Researcher: The target is a DUF3019 domain-containing protein from Paraglaciecola, with this sequence: MANTPSWTVQPNICIAKEVGETCHIQLIITTQNLQSGVYCLFMGSKKVICSQKGGLPRKLALSYSENISLILKDKTGSQVLSHNLSIKYKEAKKYRRRIRNPWSIF

The starting design is an 87-residue helical minibinder: SNNDELFDYLFQSVDRMLIYLVQGRRDLAEEVFEMLESSMSPEDQEKARRMYRRILSAFERYRRSGNKEEFMDDIDDAFYDFVDEVL

Where does it sit?

Modeller: Against several target strands and the loop-like C-terminal tail, which mixes basic and hydrophobic residues. All structures here are computed, and every effect on binding is a prediction rather than a measurement.

Researcher: Binder Phe11, in helix 1, lies against target Asn101 and Trp103. Should I expect Phe11→Leu to leave binding intact, or change it?

Modeller: Expect it to stay intact. Leucine meets target Pro102 and Trp103, so a smaller hydrophobic side chain seems sufficient. The baseline, meaning the best design so far, changes only with an improvement, so phenylalanine stays.

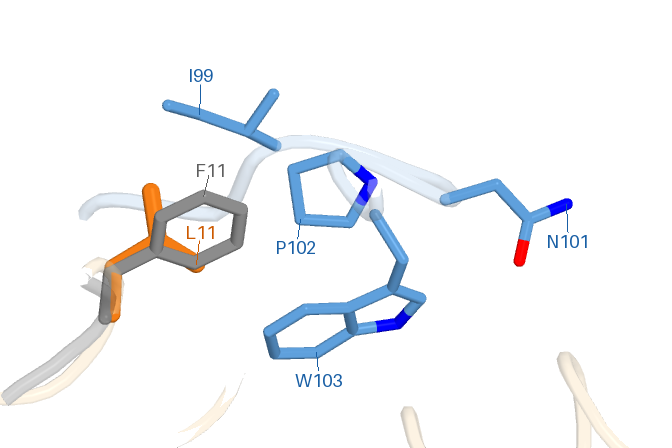
Phe11→Leu, with the old side chain gray, the new one orange, and target Ile99, Asn101, Pro102 and Trp103 blue. Here and below, any dashes link polar atoms that lie close in one sampled model; the description keeps to bonds found in a majority of the models.

Researcher: Binder Met35 touches target Gln10, Pro11 and Ile28, binder Ser39 pairs backbones with target Ile15, and binder Ile75 touches target Trp103. How would you classify the predicted effect of Met35→Glu + Ser39→Ile + Ile75→Arg on binding?

Modeller: Greatly decreased. The variant cannot be placed reliably on the target. Putting charges into two hydrophobic contacts may be responsible, but no substitution is isolated.

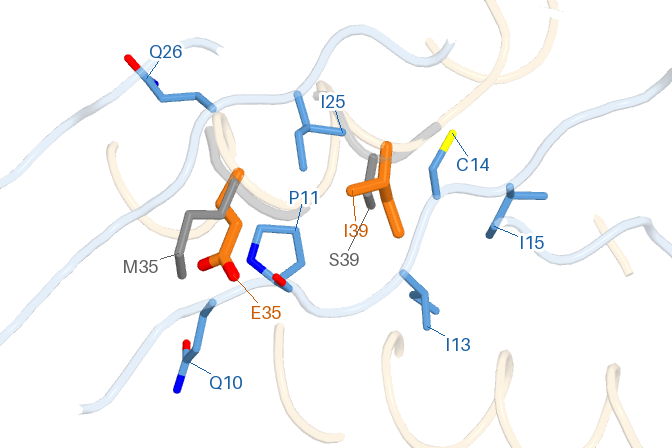
Ser39→Ile and Met35→Glu, with target Gln10, Pro11 and Ile15.

Researcher: Binder Leu18 rests on target Trp103 and Ile105, while binder Ser1 and Val83 graze target Glu91 and Tyr95, respectively. Is Ser1→Tyr + Leu18→Thr + Val83→Arg predicted to be tighter or looser than the baseline?

Modeller: Looser. Tyrosine reaches target Tyr89 and arginine target Tyr95, but threonine misses Trp103 and binder Asn2 loses Glu91. Those losses may outweigh the gains.

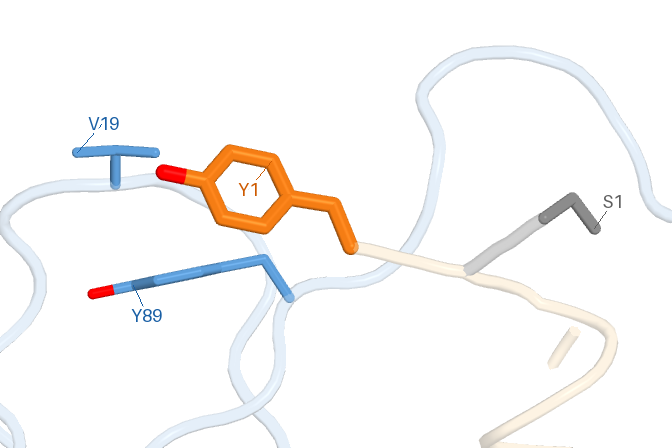
Ser1→Tyr near target Val19 and Tyr89, with the old binder laid onto the new pose.

Researcher: Should I expect Ile75→Leu, where binder helix 4 meets target Trp103, to change binding?

Modeller: No, predicted binding holds. Leucine keeps Trp103 and adds target Phe106, while binder Val22 and Tyr62 lose Phe106. The packing seems merely redistributed.

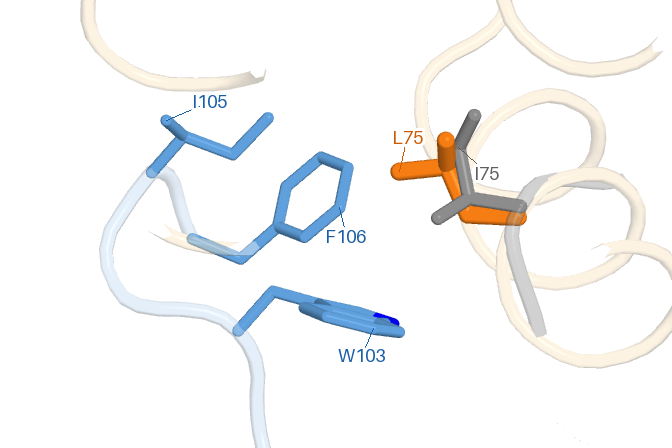
Ile75→Leu beside target Trp103, Ile105 and Phe106.

Researcher: Binder Asp44, in helix 3, forms a salt bridge with target Lys90. Is predicted binding increased, decreased or unchanged by Asp44→Glu?

Modeller: Sharply decreased. The bridge survives, and binder Leu87 also comes to touch Lys90, so the contacts do not explain the drop.

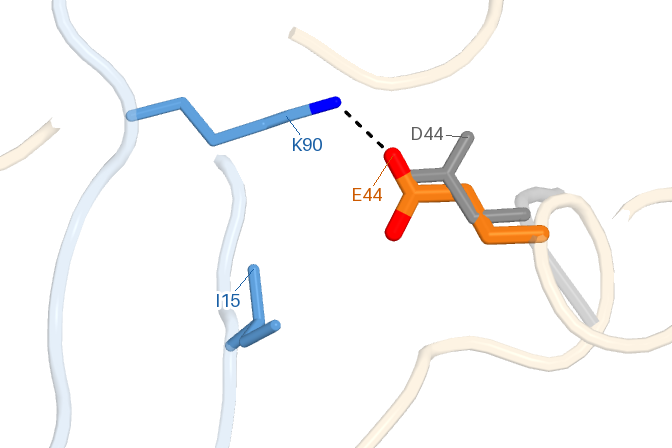
Asp44→Glu with target Ile15 and Lys90.

Researcher: Binder Leu6, in helix 1, nestles against target Ile15, Lys88 and Lys90. Is the Leu6→Ile variant a tighter or a looser binder?

Modeller: Tighter in the prediction, and it becomes the baseline. Isoleucine keeps the same partners, and binder Ser1 gains a hydrogen bond to target Glu91. Branching nearer the backbone may fit better against Ile15 and the lysines' hydrocarbon stems.

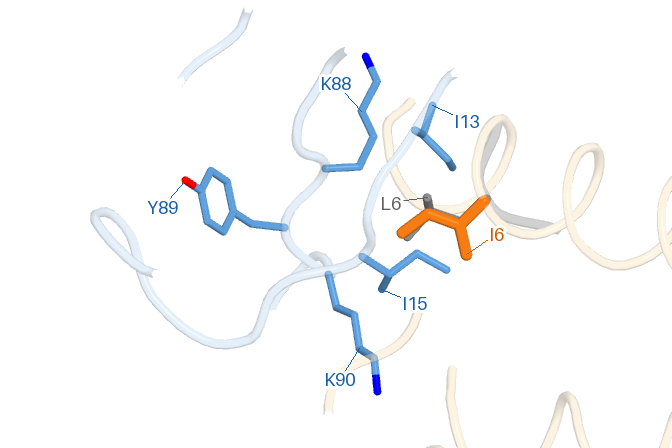
Leu6→Ile among target Ile15, Lys88 and Lys90.

Researcher: Binder Tyr62, in helix 3, touches target Phe106. Should Tyr62→Phe leave binding intact?

Modeller: Yes, as modelled. The ring still meets Phe106, suggesting that the hydroxyl adds little.

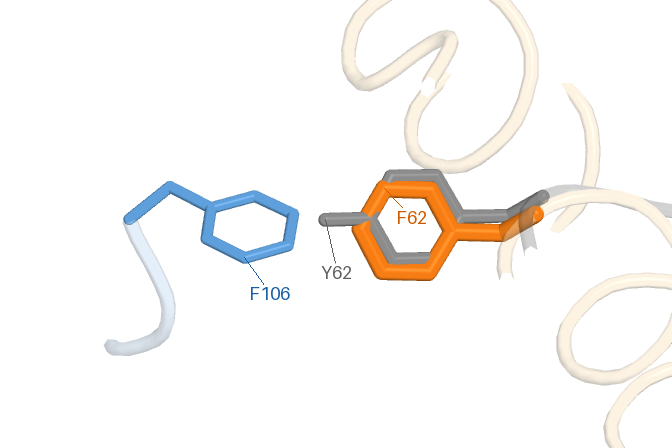
Tyr62→Phe beside target Phe106.

Researcher: Binder Phe11 contacts target Asn101 and Trp103, binder Asp44 bridges to target Lys90, and binder Phe71 contacts target Ile105 and Phe106. How would you classify Phe11→Lys + Asp44→Gln + Phe71→Trp?

Modeller: Predicted binding is decreased. Lysine lies along target Ile99, Pro102 and Trp103, and glutamine gives up the salt bridge. Tryptophan keeps its predecessor's partners, but binder Val22 and Tyr62 lose Phe106. Altered charge or crowding could contribute, and their effects cannot be separated.

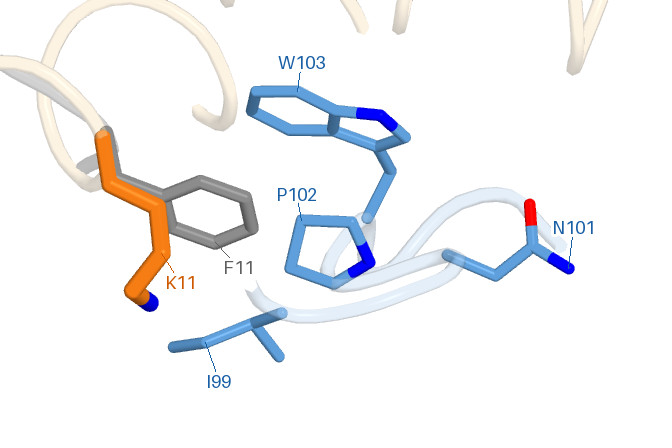
Phe11→Lys with target Ile99, Pro102 and Trp103.

Researcher: Binder Val14, in helix 1, touches target Trp103. Is Val14→Met tighter or looser than the baseline?

Modeller: Neither; computed affinity is about the same. Methionine also touches Trp103, so the extra length apparently fits without helping.

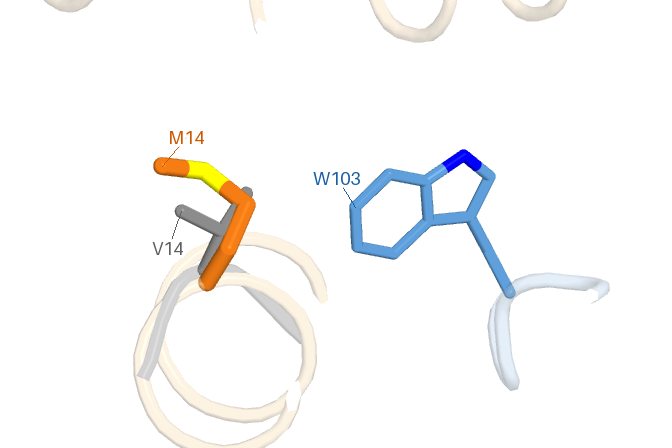
Val14→Met beside target Trp103.

Researcher: Binder Leu18, Phe71 and Ile75 together cover target Trp103, Ile105 and Phe106. Should I expect Leu18→Pro + Phe71→Tyr + Ile75→Gln to change binding?

Modeller: Expect little change. Proline and glutamine make no lasting target contact, and tyrosine keeps only Phe106. New contacts from binder Phe7 and Asp8 to target Arg98 may compensate. Proline usually disrupts helices, so this tolerance deserves caution.

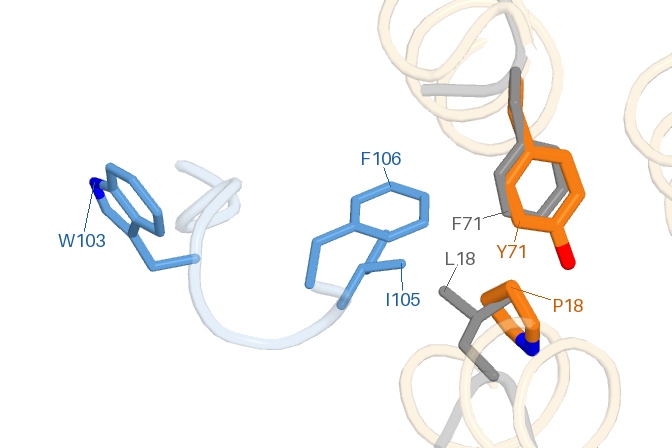
Phe71→Tyr and Leu18→Pro with target Trp103, Ile105 and Phe106.

Researcher: Binder Asn3 hydrogen-bonds to the target backbone at Glu91 and Lys93 and leans on target Glu91 and Tyr95. Is binding increased, decreased or unchanged with Asn3→Gln?

Modeller: Essentially unchanged in the prediction. Glutamine loses the Lys93 bond, and binder Ser1 and Asn2 lose bonds to Glu91. It retains its other contacts, which may be enough.

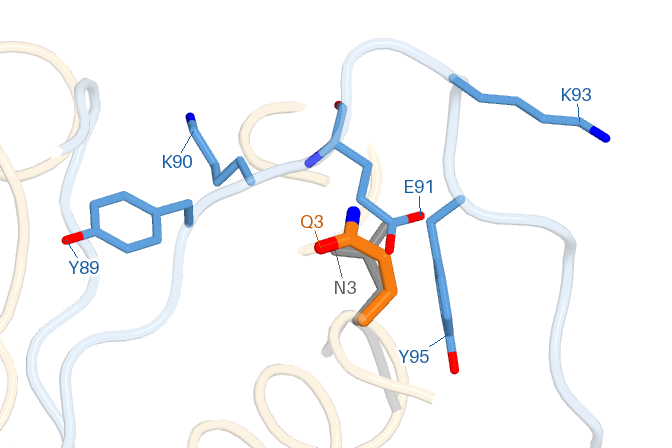
Asn3→Gln near target Glu91, Lys93 and Tyr95.

Researcher: Binder Tyr9 covers target Pro11, Ile13 and Ile15, binder Asp77 forms a salt bridge with target Arg100, and binder Val83 grazes target Tyr95. Is Tyr9→Arg + Asp77→Asn + Val83→Lys tighter or looser?

Modeller: Far looser, by prediction. Arginine hydrogen-bonds to target Asn12 but keeps only Ile13 of that hydrophobic patch. Asparagine reduces the bridge to a hydrogen bond, and lysine hardly reaches the target. Lost ring packing and a more positive charge facing a basic target are both plausible causes.

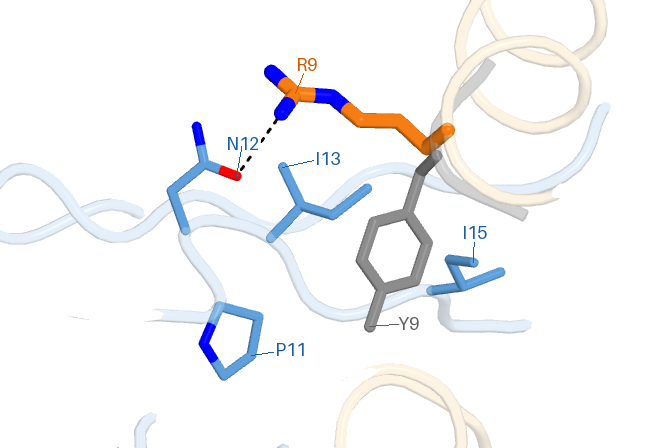
Tyr9→Arg with target Pro11, Asn12, Ile13 and Ile15.

Researcher: Binder Asn2 hydrogen-bonds to target Tyr89 and Glu91, and binder Ser39 to target Ile15. Binder Tyr80 touches target Arg100 and bonds to the backbone of target Asn101. Should I expect Asn2→Asp + Ser39→Val + Tyr80→Trp to change binding?

Modeller: Yes, for the better as modelled, and all three join Ile6 in the baseline. Aspartate keeps those bonds and touches target Lys88. Valine keeps the backbone pairing and adds packing against target Pro11, Ile13 and Cys14. Tryptophan lies against target Arg96 and Arg98 and bonds to the backbone of target Ile99. Fuller packing probably helps, though no single substitution can take the credit.

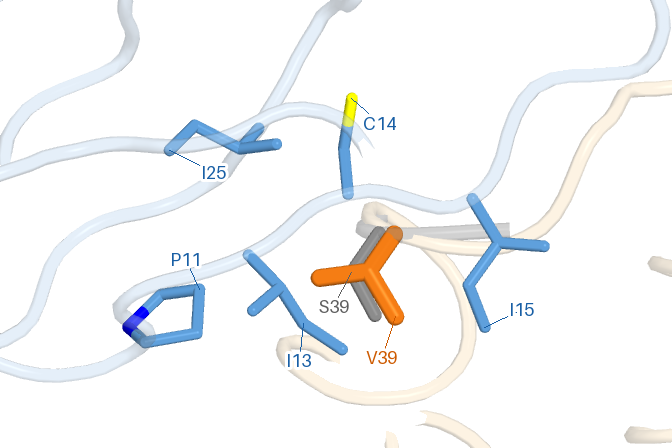
Ser39→Val beside target Pro11, Ile13, Cys14 and Ile15.

Researcher: In binder helix 4, Glu69 and Asp73 form salt bridges with target Arg100, and binder Ile75 touches target Trp103. How would you classify Glu69→Trp + Asp73→Tyr + Ile75→Arg?

Modeller: Predicted binding is decreased. Neither new aromatic residue holds a target contact. Arginine still touches Trp103, but binder Met72 no longer does. The lost bridges and a charge in the hydrophobic cluster may both cost something.

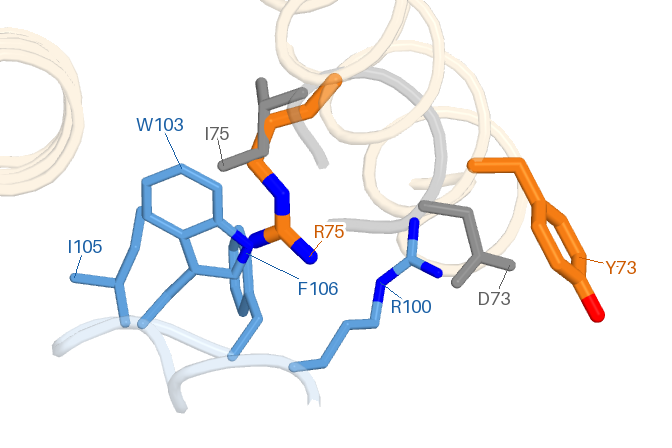
Ile75→Arg and Asp73→Tyr with target Arg100 and Trp103.

Researcher: Binder Ile6 contacts target Ile15, Lys88 and Lys90. Is Ile6→Val tighter or looser than the baseline?

Modeller: Looser, as computed. Valine no longer reaches Lys90. Since isoleucine also outperforms leucine, this spot seems to favor both its length and its branching.

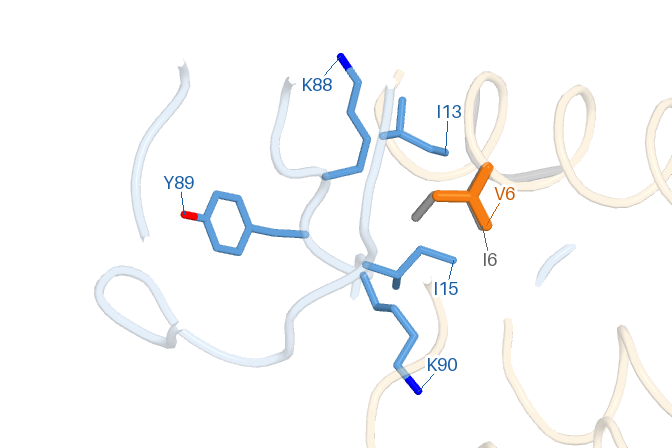
Ile6→Val among target Ile15, Lys88 and Lys90.

Researcher: Binder Phe7, in helix 1, only brushes target Asn101. Should Phe7→Met leave binding intact, or change it?

Modeller: It is predicted to stay intact. Methionine picks up target Tyr95, while binder Ile6 loses target Lys90 and binder Trp80 loses its hydrogen bond. Gains and losses may cancel.

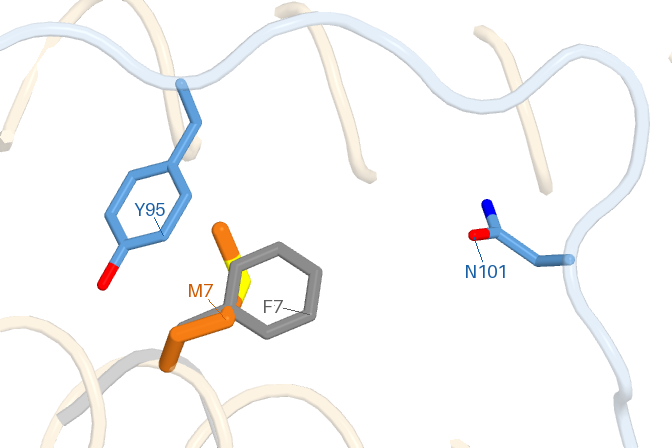
Phe7→Met with target Tyr95 and Asn101.

Researcher: Binder Ser41, in a loop, skims target Ile15. Is predicted binding increased, decreased or unchanged by Ser41→Lys?

Modeller: About unchanged. Lysine lies along target Ile15, Ala16 and Lys17, but approaches the like charge of target Lys90, whose bridge to binder Asp44 disappears. That may offset the added packing.

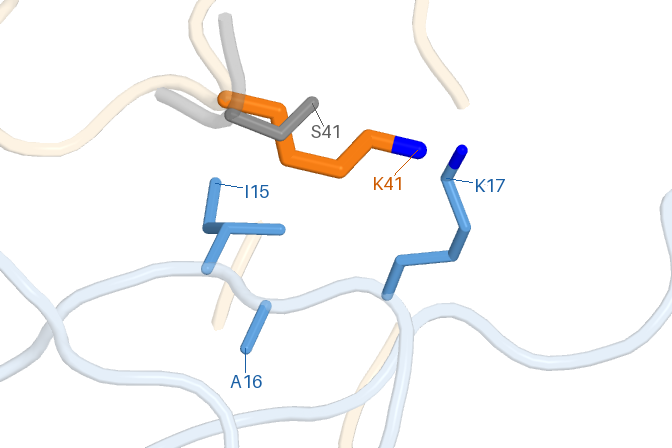
Ser41→Lys beside target Ile15, Ala16 and Lys17.

Researcher: Which design is best overall?

Modeller: The one carrying Asn2→Asp + Leu6→Ile + Ser39→Val + Tyr80→Trp. It is predicted to bind far better than the start, with a confidently modelled interface: SDNDEIFDYLFQSVDRMLIYLVQGRRDLAEEVFEMLESVMSPEDQEKARRMYRRILSAFERYRRSGNKEEFMDDIDDAFWDFVDEVL

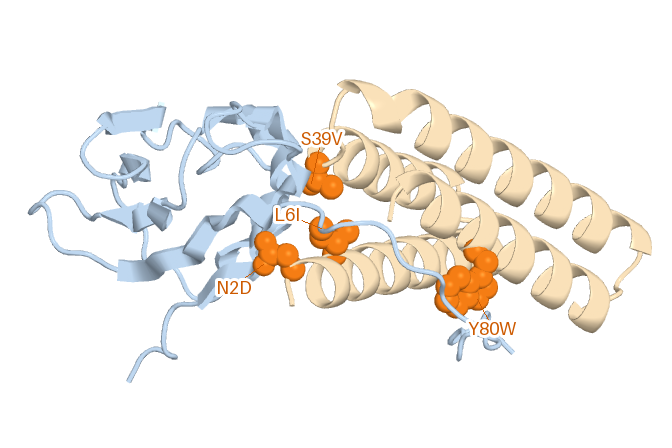
The final complex, with the target pale blue, the binder pale orange, and side chains that differ from the start as orange spheres.

Researcher: What does this target want from a binder?

Modeller: Along the target strands, the predictions favor isoleucine at binder position 6 over leucine or valine. Binder Tyr9, Met35 and Val39 supply hydrophobic cover around target Pro11, though the evidence for them comes from combined substitutions.

At the tail, they favor hydrophobic side chains around target Trp103, Ile105 and Phe106, with some freedom of shape at binder positions 11, 14, 62 and 75. Binder Asp15 and Asp76 add hydrogen bonds, though neither is varied. The target's arginines are met by binder Trp80 and the acidic side chains of helix 4.

The predictions argue against glutamate at binder position 44 and against combinations that remove those acids or put arginine at binder position 9 or 75. Extra contacts alone do not ensure better predicted binding.